Side-chain swaps in an antibody Fv against a DM13 domain-containing protein

The target is a DM13 domain-containing protein from Candidatus Peregrinibacteria, possibly a single domain of it: MKKTLIASVALLTLTACQGKSGNEQELSYLLENPLFAERYSEAMVDTMVELEIYEDPITNDEAKMKIIDKTKEKWLEVAQKSRADQRNGSKGSFTAIKEFTTGEVLFSDGKIYISPDFVSAPGPSLHFFLSTVVDPRDAAFPDETAIDIGLMRSNLGTSRYDVTTDVEPIKYRTLVLFDTELERIYGFAQISPLYK

The starting Fv, numbered sequentially along its heavy (H:) and light (L:) chains, with target residues left unprefixed: VH: QVQLQQPGAELVKPGASVKLSCKASGYTLNNHFIHWVKQRPGRGLEWIGRIQFSLGLTAYNEKFKSKATLTVDKPSSTAYMALSSLTSADSAVYYCARSATKHGFGLGYWGQGTTLTVSS VL: QAVVTQESALTTSPGETVTLTCRSSTGAVTDGNLANWVQEKPDHLFTGLIGGTSNRIPGVPARFSGSLIGDKAALTITGGQTEDEAIYFCALLLSGIRVFGGGTKLTVL

Computed backbone of the complex, before any changes:
């Protein structure tokens, strides 16, 4: 679990470094996604704690230990905020249907956030849809309530989407990954508030 | 103000095809569904199908799958229903209706209908 | 083969409350059937009243309300008015398609 999280963060960091072009790959932009921020902040704290656990020589430097301590304190606060932001939204995990689809989803403040460990099979025209239907297989998809969120921006890693249509989050509990040319449901996530 | 504009009447011969229009005015149809409904005198209403406007994705009543083809033209904000191999049984008033997703999930706003007459 | 059944005709008076019902041959009507109520007035003038069982379409008078009563969808007109004389259709979403009832002719004396 801890090694998988570190690998996921490292993979995303490498992807951002490879495609250095525009603000969407910058760490400050990625940290706006609470699913990303939680994992990054936990990895930051873990890295600082491991310096102490393994008694790295840097811990003998009083100035560096102050930096380590401040870094732990700051990033624990980021972790707490990111968890609170998730608790104030609606979350779910993808269930694969016709094609490989994994990861987590957060719907909060008019945005859909996709987790850093998101992976899907590719397709010629994959879109995310929000729907009120509990299981998209129970009706002809897209169903009458379905709202097109837009073309999937990446089949790997974190992303976010603005929900420009005013929706009632309590009624719109299903995010569907659907290929509009193949007319094929790849997977879906049922999203719900953690409290209430 | 939500308005759906349909031509008032169409006269066609048996065996021909016709393309009925439904134009939205004063707004775009992006995430909306356009439904098509047939009304014959004394026979009530029959749902023909629906089309998701921005993506052109359709669902049909099985009865009409071989008769009707639904399409959209996004630049003109217009939905179309093509009816093929017309017979006298196709003489009817045809309505388009838009779903009202914000205040319900059904047939909220209706066009005035196109009267199709199939006659020799 | 799904059939949606409504009363063929009902009579009411101004100020009275009347309830129209909508039944499915496939079973009890639920919120998932997204019941719609539509009013037809003379010269084929159709106006949507209710969508999603109970959601009033903007501009529809508050006297119109939608609900589930027992196994049926219902349209209730509280304090009916003479201009409410019309034909009322329900439409249920059944297995991905819309099925209309035969319509109820409401007469307001």
């Amino acid at each position: 679990m801890k090694k998988t999280l570190i690998a996921s963060v490292a993979l995303l960091t490498l992807t951002a470094c490879q495609g250095k072009s525009g603000n969407e790959q910058e760490l400050s932009y990625l940290l706006e996604n609470p699913l990303f921020a939680e994992r990054y902040s936990e990895a930051m704290v873990d890295t600082m704690v491991e310096l102490e656990i393994y008694e790295d020589p840097i811990t003998n430097d009083e100035a560096k230990m102050k930096i380590i301590d401040k870094t732990k304190e700051k990033w624990l606060e980021v972790a707490q905020k990111s968890r609170a932001d998730q608790r104030n939204g609606s979350k779910g995990s993808f269930t694969a249907i016709k094609e490989f689809t994994t990861g987590e989803v957060l719907f909060s403040d008019g945005k859909i956030y996709i987790s850093p460990d998101f992976v899907s099979a590719p397709g010629p025209s994959l879109h995310f849809f929000l729907s009120t239907v509990v299981d998209p297989r129970d009706a002809a998809f897209p169903d009458e309530t379905a709202i097109d969120i837009g073309l999937m921006r990446s089949n790997l890693g974190t992303s976010r989407y603005d929900v420009t249509t005013d929706v009632e989050p309590i009624k719109y509990r299903t995010l569907v990954l659907f290929d509009t040319e193949l007319e094929r449901i790849y997977g879906f996530a049922q999203i719900s508030p953690l409290y209430k | 103000q939500v308005q759906l504009q349909q031509p008032g009447a169409e006269l066609v011969k048996p065996g021909a095809s016709v393309k009925l229009s439904c134009k939205a005015s004063g707004y775009t149809l992006n995430n909306h569904f356009i439904h098509w409904v047939k009304q014959r005198p004394g026979r009530g209403l029959e749902w023909i199908g629906r089309i998701q406007f921005s993506l052109g994705l359709t669902a049909y009543n099985e009865k009409f799958k071989s008769k009707a083809t639904l399409t959209v033209d996004k630049p003109s904000s217009t939905a179309y229903m093509a009816l093929s191999s017309l017979t006298s049984a196709d003489s009817a008033v045809y309505y388009c209706a838009r779903s009202a997703t914000k205040h319900g999930f059904g047939l909220g706003y209706w066009g005035q209908g196109t009267t199709l007459t199939v006659s020799s | 083969q799904a059939v949606v059944t409504q009363e063929s005709a009902l009579t009411t008076s101004p100020g009275e409350t009347v309830t129209l019902t909508c039944r499915s041959s496939t079973g009890a009507v639920t919120d998932g059937n997204l019941a719609n109520w539509v009013q037809e007035k003379p010269d084929h003038l159709f106006t949507g009243l209710i969508g999603g069982t109970s959601n009033r379409i903007p501009g529809v008078p508050a006297r119109f309300s939608g609900s589930l009563i027992g196994d049926k969808a219902a349209l209730t007109i509280t304090g009916g008015q003479t201009e409410d004389e019309a034909i009322y259709f329900c439409a249920l979403l059944l297995s991905g398609i819309r099925v209309f009832g035969g319509g109820t002719k409401l007469t307001v004396l």

All structures and all shifts in binding are computed predictions, and none has been checked by experiment.

The first mutant, H:N31L + H:F105L + L:R98K, is predicted to bind much more weakly. In the parent, H:N31 hydrogen-bonds to the D148 backbone, H:F105 lies against T132, T145 and Y172, and L:R98 forms a salt bridge with E144. Leucine lacks both the amide and the ring, while lysine keeps only the charge. The mutant cannot be placed reliably, so the costs are inseparable.

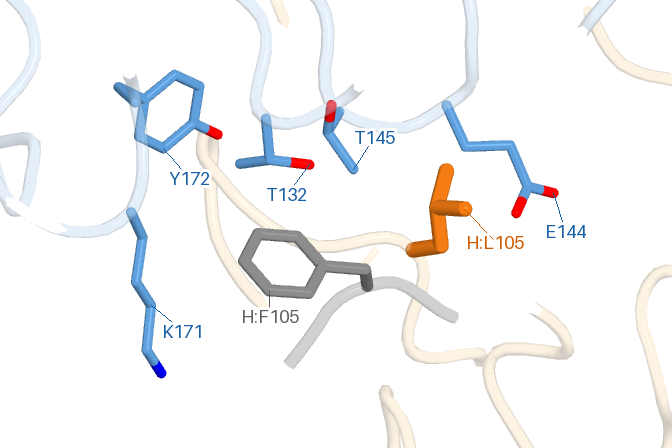
H:F105L overlaid on the parent's pose near T132, T145 and Y172, with the old side chain gray, the new one orange and target residues blue. The close-ups each come from a single predicted structure, whose polar contacts are dashed; the text counts only contacts that most of the models share.

H:L57M + H:F105L underperforms badly in silico. H:L57, in CDR-H2, rests against P142, T180 and E183 in the parent, and the mutant has no dependable pose. Methionine is more flexible and may fit less snugly, although H:F105L, shared with the previous mutant, is also a suspect.

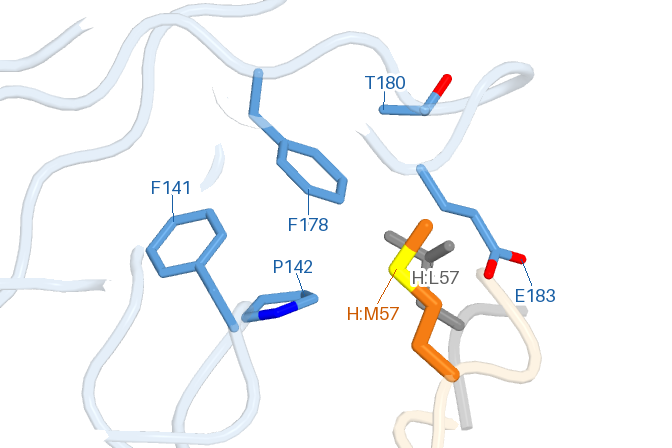
H:L57M beside P142, F178, T180 and E183.

With H:Q52F + H:F105W, computed binding goes up sharply. The glutamine had no lasting contact, whereas H:F52 meets the strand residue D148, which H:L55 lets go. H:W105 gives up the phenylalanine's contacts and only grazes E144, but elsewhere in CDR-H3, H:H103 gains V167 and a hydrogen bond to the D166 backbone, and the H:G106 backbone bonds to E144. Added aromatic surface and a resettled loop may both contribute. This mutant becomes the parent.

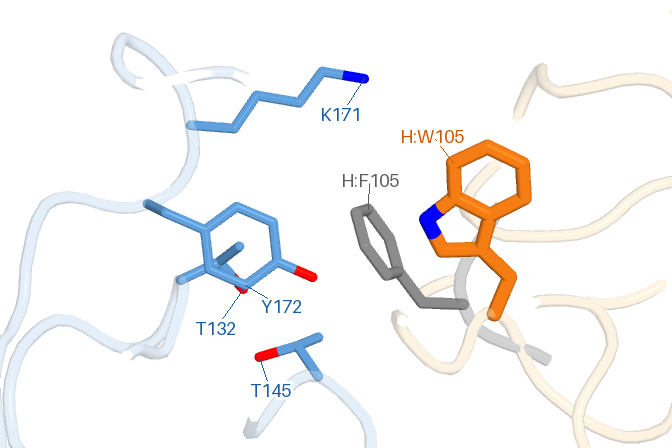
H:F105W with T132, T145, K171 and Y172.

H:F33Y + L:G96L is expected to be a far weaker binder. In the parent, H:F33 of CDR-H1 covers the loop stretch P142, D143 and E144, and L:G96 of CDR-L3 brushes A139. An added hydroxyl or a bulky leucine could crowd this loop, but no trustworthy pose emerges to show it.

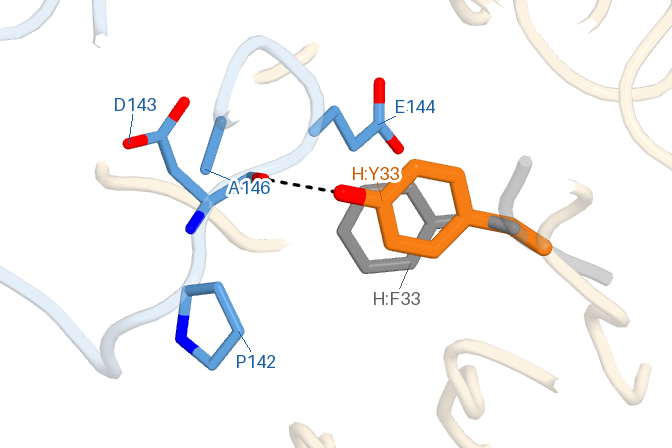
H:F33Y next to P142, D143 and E144.

H:N31W + H:R50N + L:N55Y is predicted to destabilize the complex severely. H:N31 touches I147 and bonds to the D148 backbone, while H:R50 bonds to the A140 and P142 backbones and pairs with E144. Asparagine has neither arginine's reach nor its charge, a plausible liability at this acidic loop. L:N55 has no regular contact to lose, and the mutant's placement is uncertain.

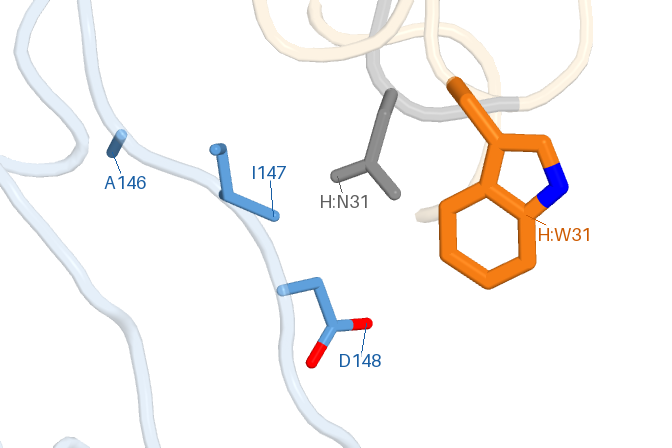
H:N31W superimposed on the parent's pose by A146, I147 and D148.

Computed binding drops steeply for H:R50I + H:F52L + L:L34E. The swaps remove an arginine partner of E144 and the ring against D148, and put a carboxylate where L:L34 skims T145. Less positive and more negative charge probably suits this acidic surface poorly, though the model settles on no clear arrangement.

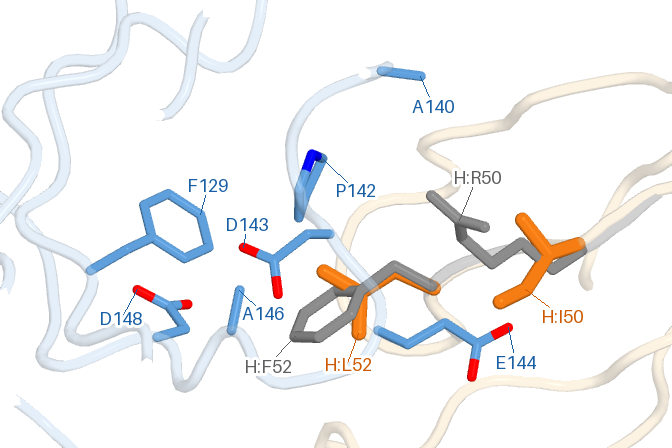
H:R50I and H:F52L laid over the parent's pose, with F129, P142, E144 and D148.

H:N31I + H:L57V is predicted to bind far more weakly. Isoleucine cannot make H:N31's side-chain hydrogen bond to D148, and valine may be too short to span P142, F178, T180 and E183 as H:L57 does. Without a reliable pose, both explanations remain inferences.

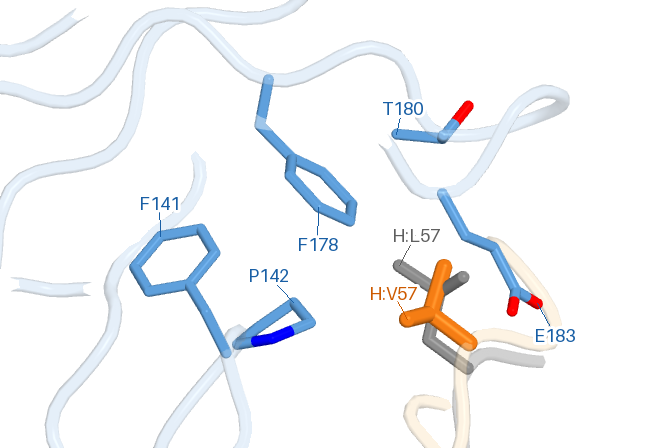
H:L57V among P142, F178, T180 and E183.

H:W105Y + L:S95Q + L:G96S underperforms the parent in silico. L:S96 gains a hydrogen bond to the A140 backbone, but H:Y105 and L:Q95 lose their predecessors' light contacts with E144 and A139. E144 also loses L:L93 and its bond to the H:G106 backbone. The new bond apparently does not make up for the rest.

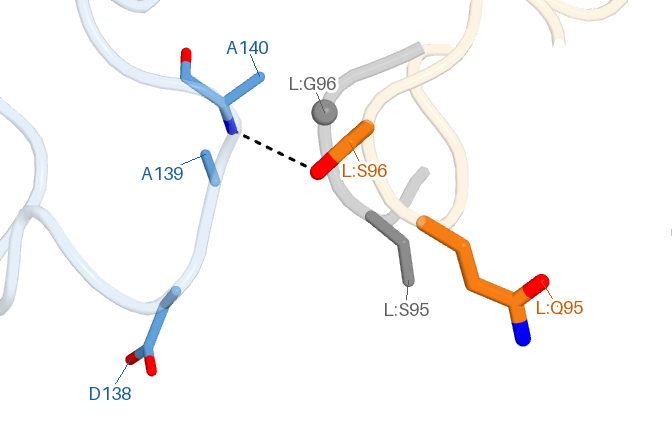
L:G96S and L:S95Q near D138, A139 and A140.

H:H32D + H:K102Y + H:H103S is predicted to stabilize the complex. Position 32 stays out of contact, and H:Y102 grazes D166 where lysine grazed A146 and I147. H:S103 gives up the histidine's contacts with I147, D166, V167 and Y172, and E144 again loses H:G106 and L:L93. However, H:W105 now nestles against T132, T145 and V167, suggesting that the smaller neighbor makes room for the indole. All three swaps carry forward.

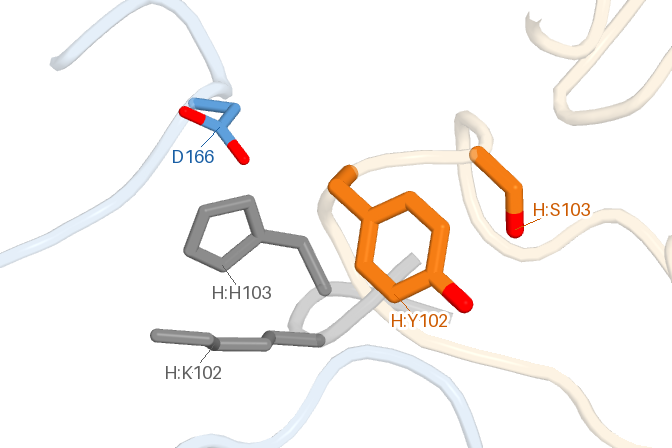
H:H103S and H:K102Y near D166, with the previous binder overlaid on the new pose.

H:F33D + L:L34R + L:L93K is expected to be a much weaker binder. Aspartate replaces the ring covering P142 to E144 and could repel the acids there. The light-chain swaps put long, charged side chains where leucines touch T145 and, lightly, E144. No credible pose is found, but adding positive charge near this loop is evidently not enough.

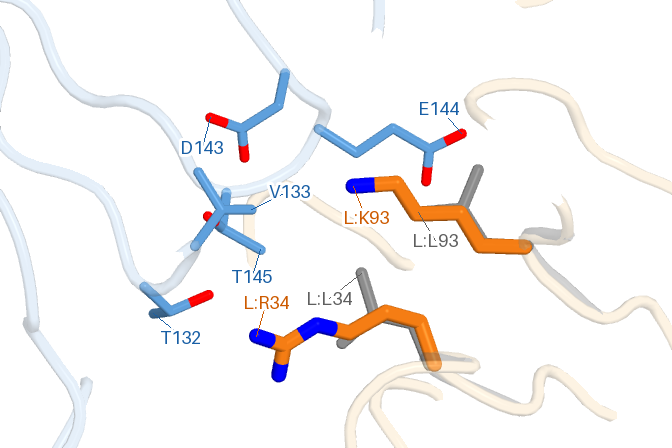
L:L34R and L:L93K overlaid on the parent's pose near D143, E144 and T145.

For H:F33V + H:F52I + H:W105N, computed binding goes down a long way. The parent sets H:F33 against P142 to E144, H:F52 against F129, P142 and D148, and H:W105 against T132, T145 and V167. Shrinking all three rings likely strips away much buried surface, although the resulting pose is unresolved.

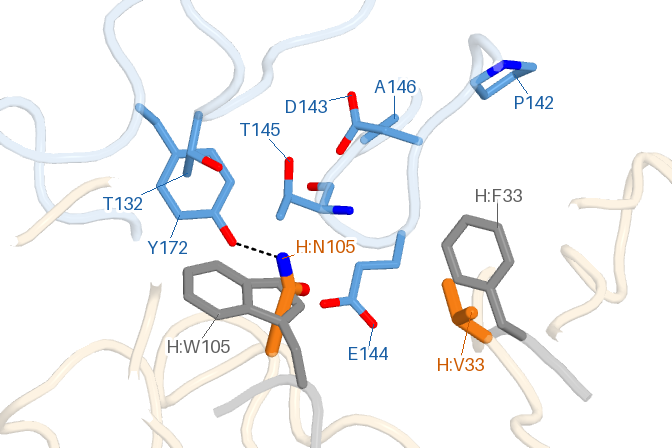
H:W105N and H:F33V with T132, P142, E144, T145 and Y172.

H:S99T + H:G104P + H:W105F heavily underperforms in silico. Position 99 remains out of contact, H:P104 picks up a faint contact with E144, and H:F105 keeps T132 and T145 while trading V167 for Y172. These modest differences do not explain so large a drop.

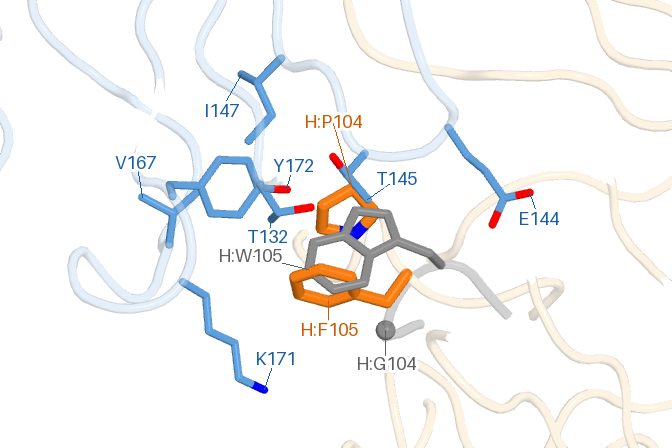
H:W105F and H:G104P with T132, E144, T145, V167 and Y172.

H:L55H + H:S103P + H:G104P is predicted to bind more tightly. Where leucine touched F129, H:H55 meets H127 and T180 and hydrogen-bonds to D148, which a hydrocarbon side chain cannot do. H:P103 reaches Y172, unlike the serine, while position 104 stays clear of the target. The prolines may stiffen CDR-H3 usefully, since H:T101 gains E144, T145 and a bond to the A146 backbone. H:H35 loses E144, and H:R50 loses A140 and D143. This is the new parent, so H:G104P is acceptable in this company.

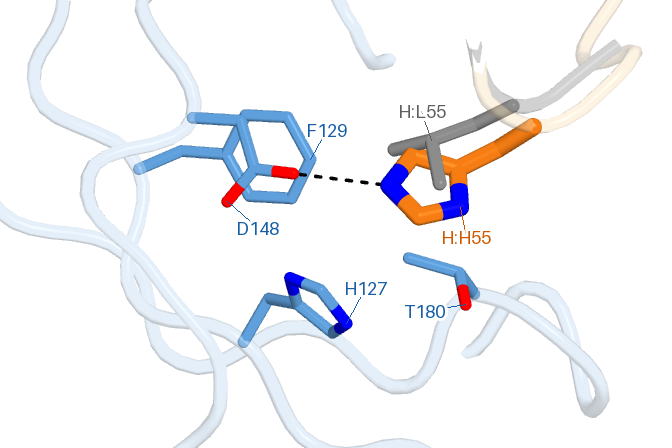
H:L55H with H127, F129, D148 and T180.

H:F33V + H:R50N + L:S95P is predicted to destabilize the complex greatly. Valine retains only a glancing contact with E144 from the phenylalanine's footprint. Asparagine still touches E144, but without the salt bridge or the bond to P142. Position 95 moves from brushing A139 to contacting D138. The binder shifts, gaining H:H35 against E144 and H:F52 against A146 but pulling H:N31 off I147 and D148. The larger residues at 33 and 50 probably help hold the orientation.

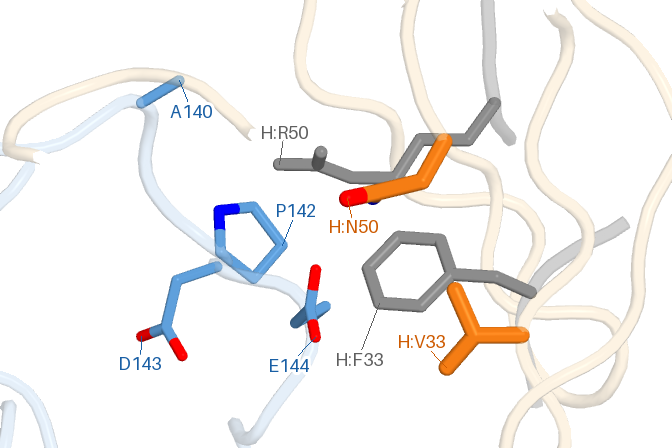
H:R50N and H:F33V beside A140, P142, D143 and E144.

The best design is the parent of that last mutant. It carries H:H32D + H:Q52F + H:L55H + H:K102Y + H:H103P + H:G104P + H:F105W, has a confidently modelled interface, and is predicted to bind far more tightly than the start.

Its sequence: VH: QVQLQQPGAELVKPGASVKLSCKASGYTLNNDFIHWVKQRPGRGLEWIGRIFFSHGLTAYNEKFKSKATLTVDKPSSTAYMALSSLTSADSAVYYCARSATYPPWGLGYWGQGTTLTVSS VL: QAVVTQESALTTSPGETVTLTCRSSTGAVTDGNLANWVQEKPDHLFTGLIGGTSNRIPGVPARFSGSLIGDKAALTITGGQTEDEAIYFCALLLSGIRVFGGGTKLTVL

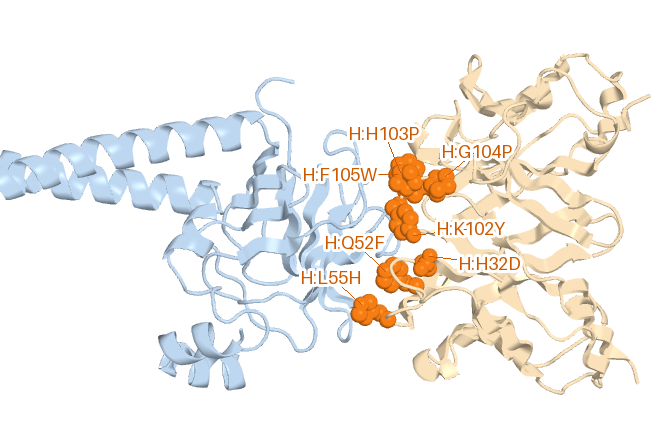
The final complex, with the target pale blue, the binder pale orange and side chains that differ from the start as orange spheres.

The predictions favor a binder that grips the acidic loop from P142 to T145. Arginines at H:50 and L:98 pair with E144, a phenylalanine at H:33 covers the loop, and leucines at L:34 and L:93 flank it. Around D148, they favor hydrogen-bonding side chains, asparagine at H:31 and histidine at H:55, with phenylalanine at H:52 against F129 and leucine at H:57 reaching F178 and T180. In CDR-H3, the preferred combination has threonine at H:101 bonding to the A146 backbone, tyrosine at H:102 against I147 and T165, prolines at H:103 and H:104, and tryptophan at H:105 lying against T132 and T145 and hydrogen-bonding to Y172.

The predictions argue against shrinking the aromatic residues, removing the arginines, making H:31 hydrophobic or adding acids beside the E144 loop. Even conservative swaps at H:33 and H:57 appear only in mutants with much lower computed binding. Every mutant combines several swaps, so these preferences are inferred from groups and none is established for a single position.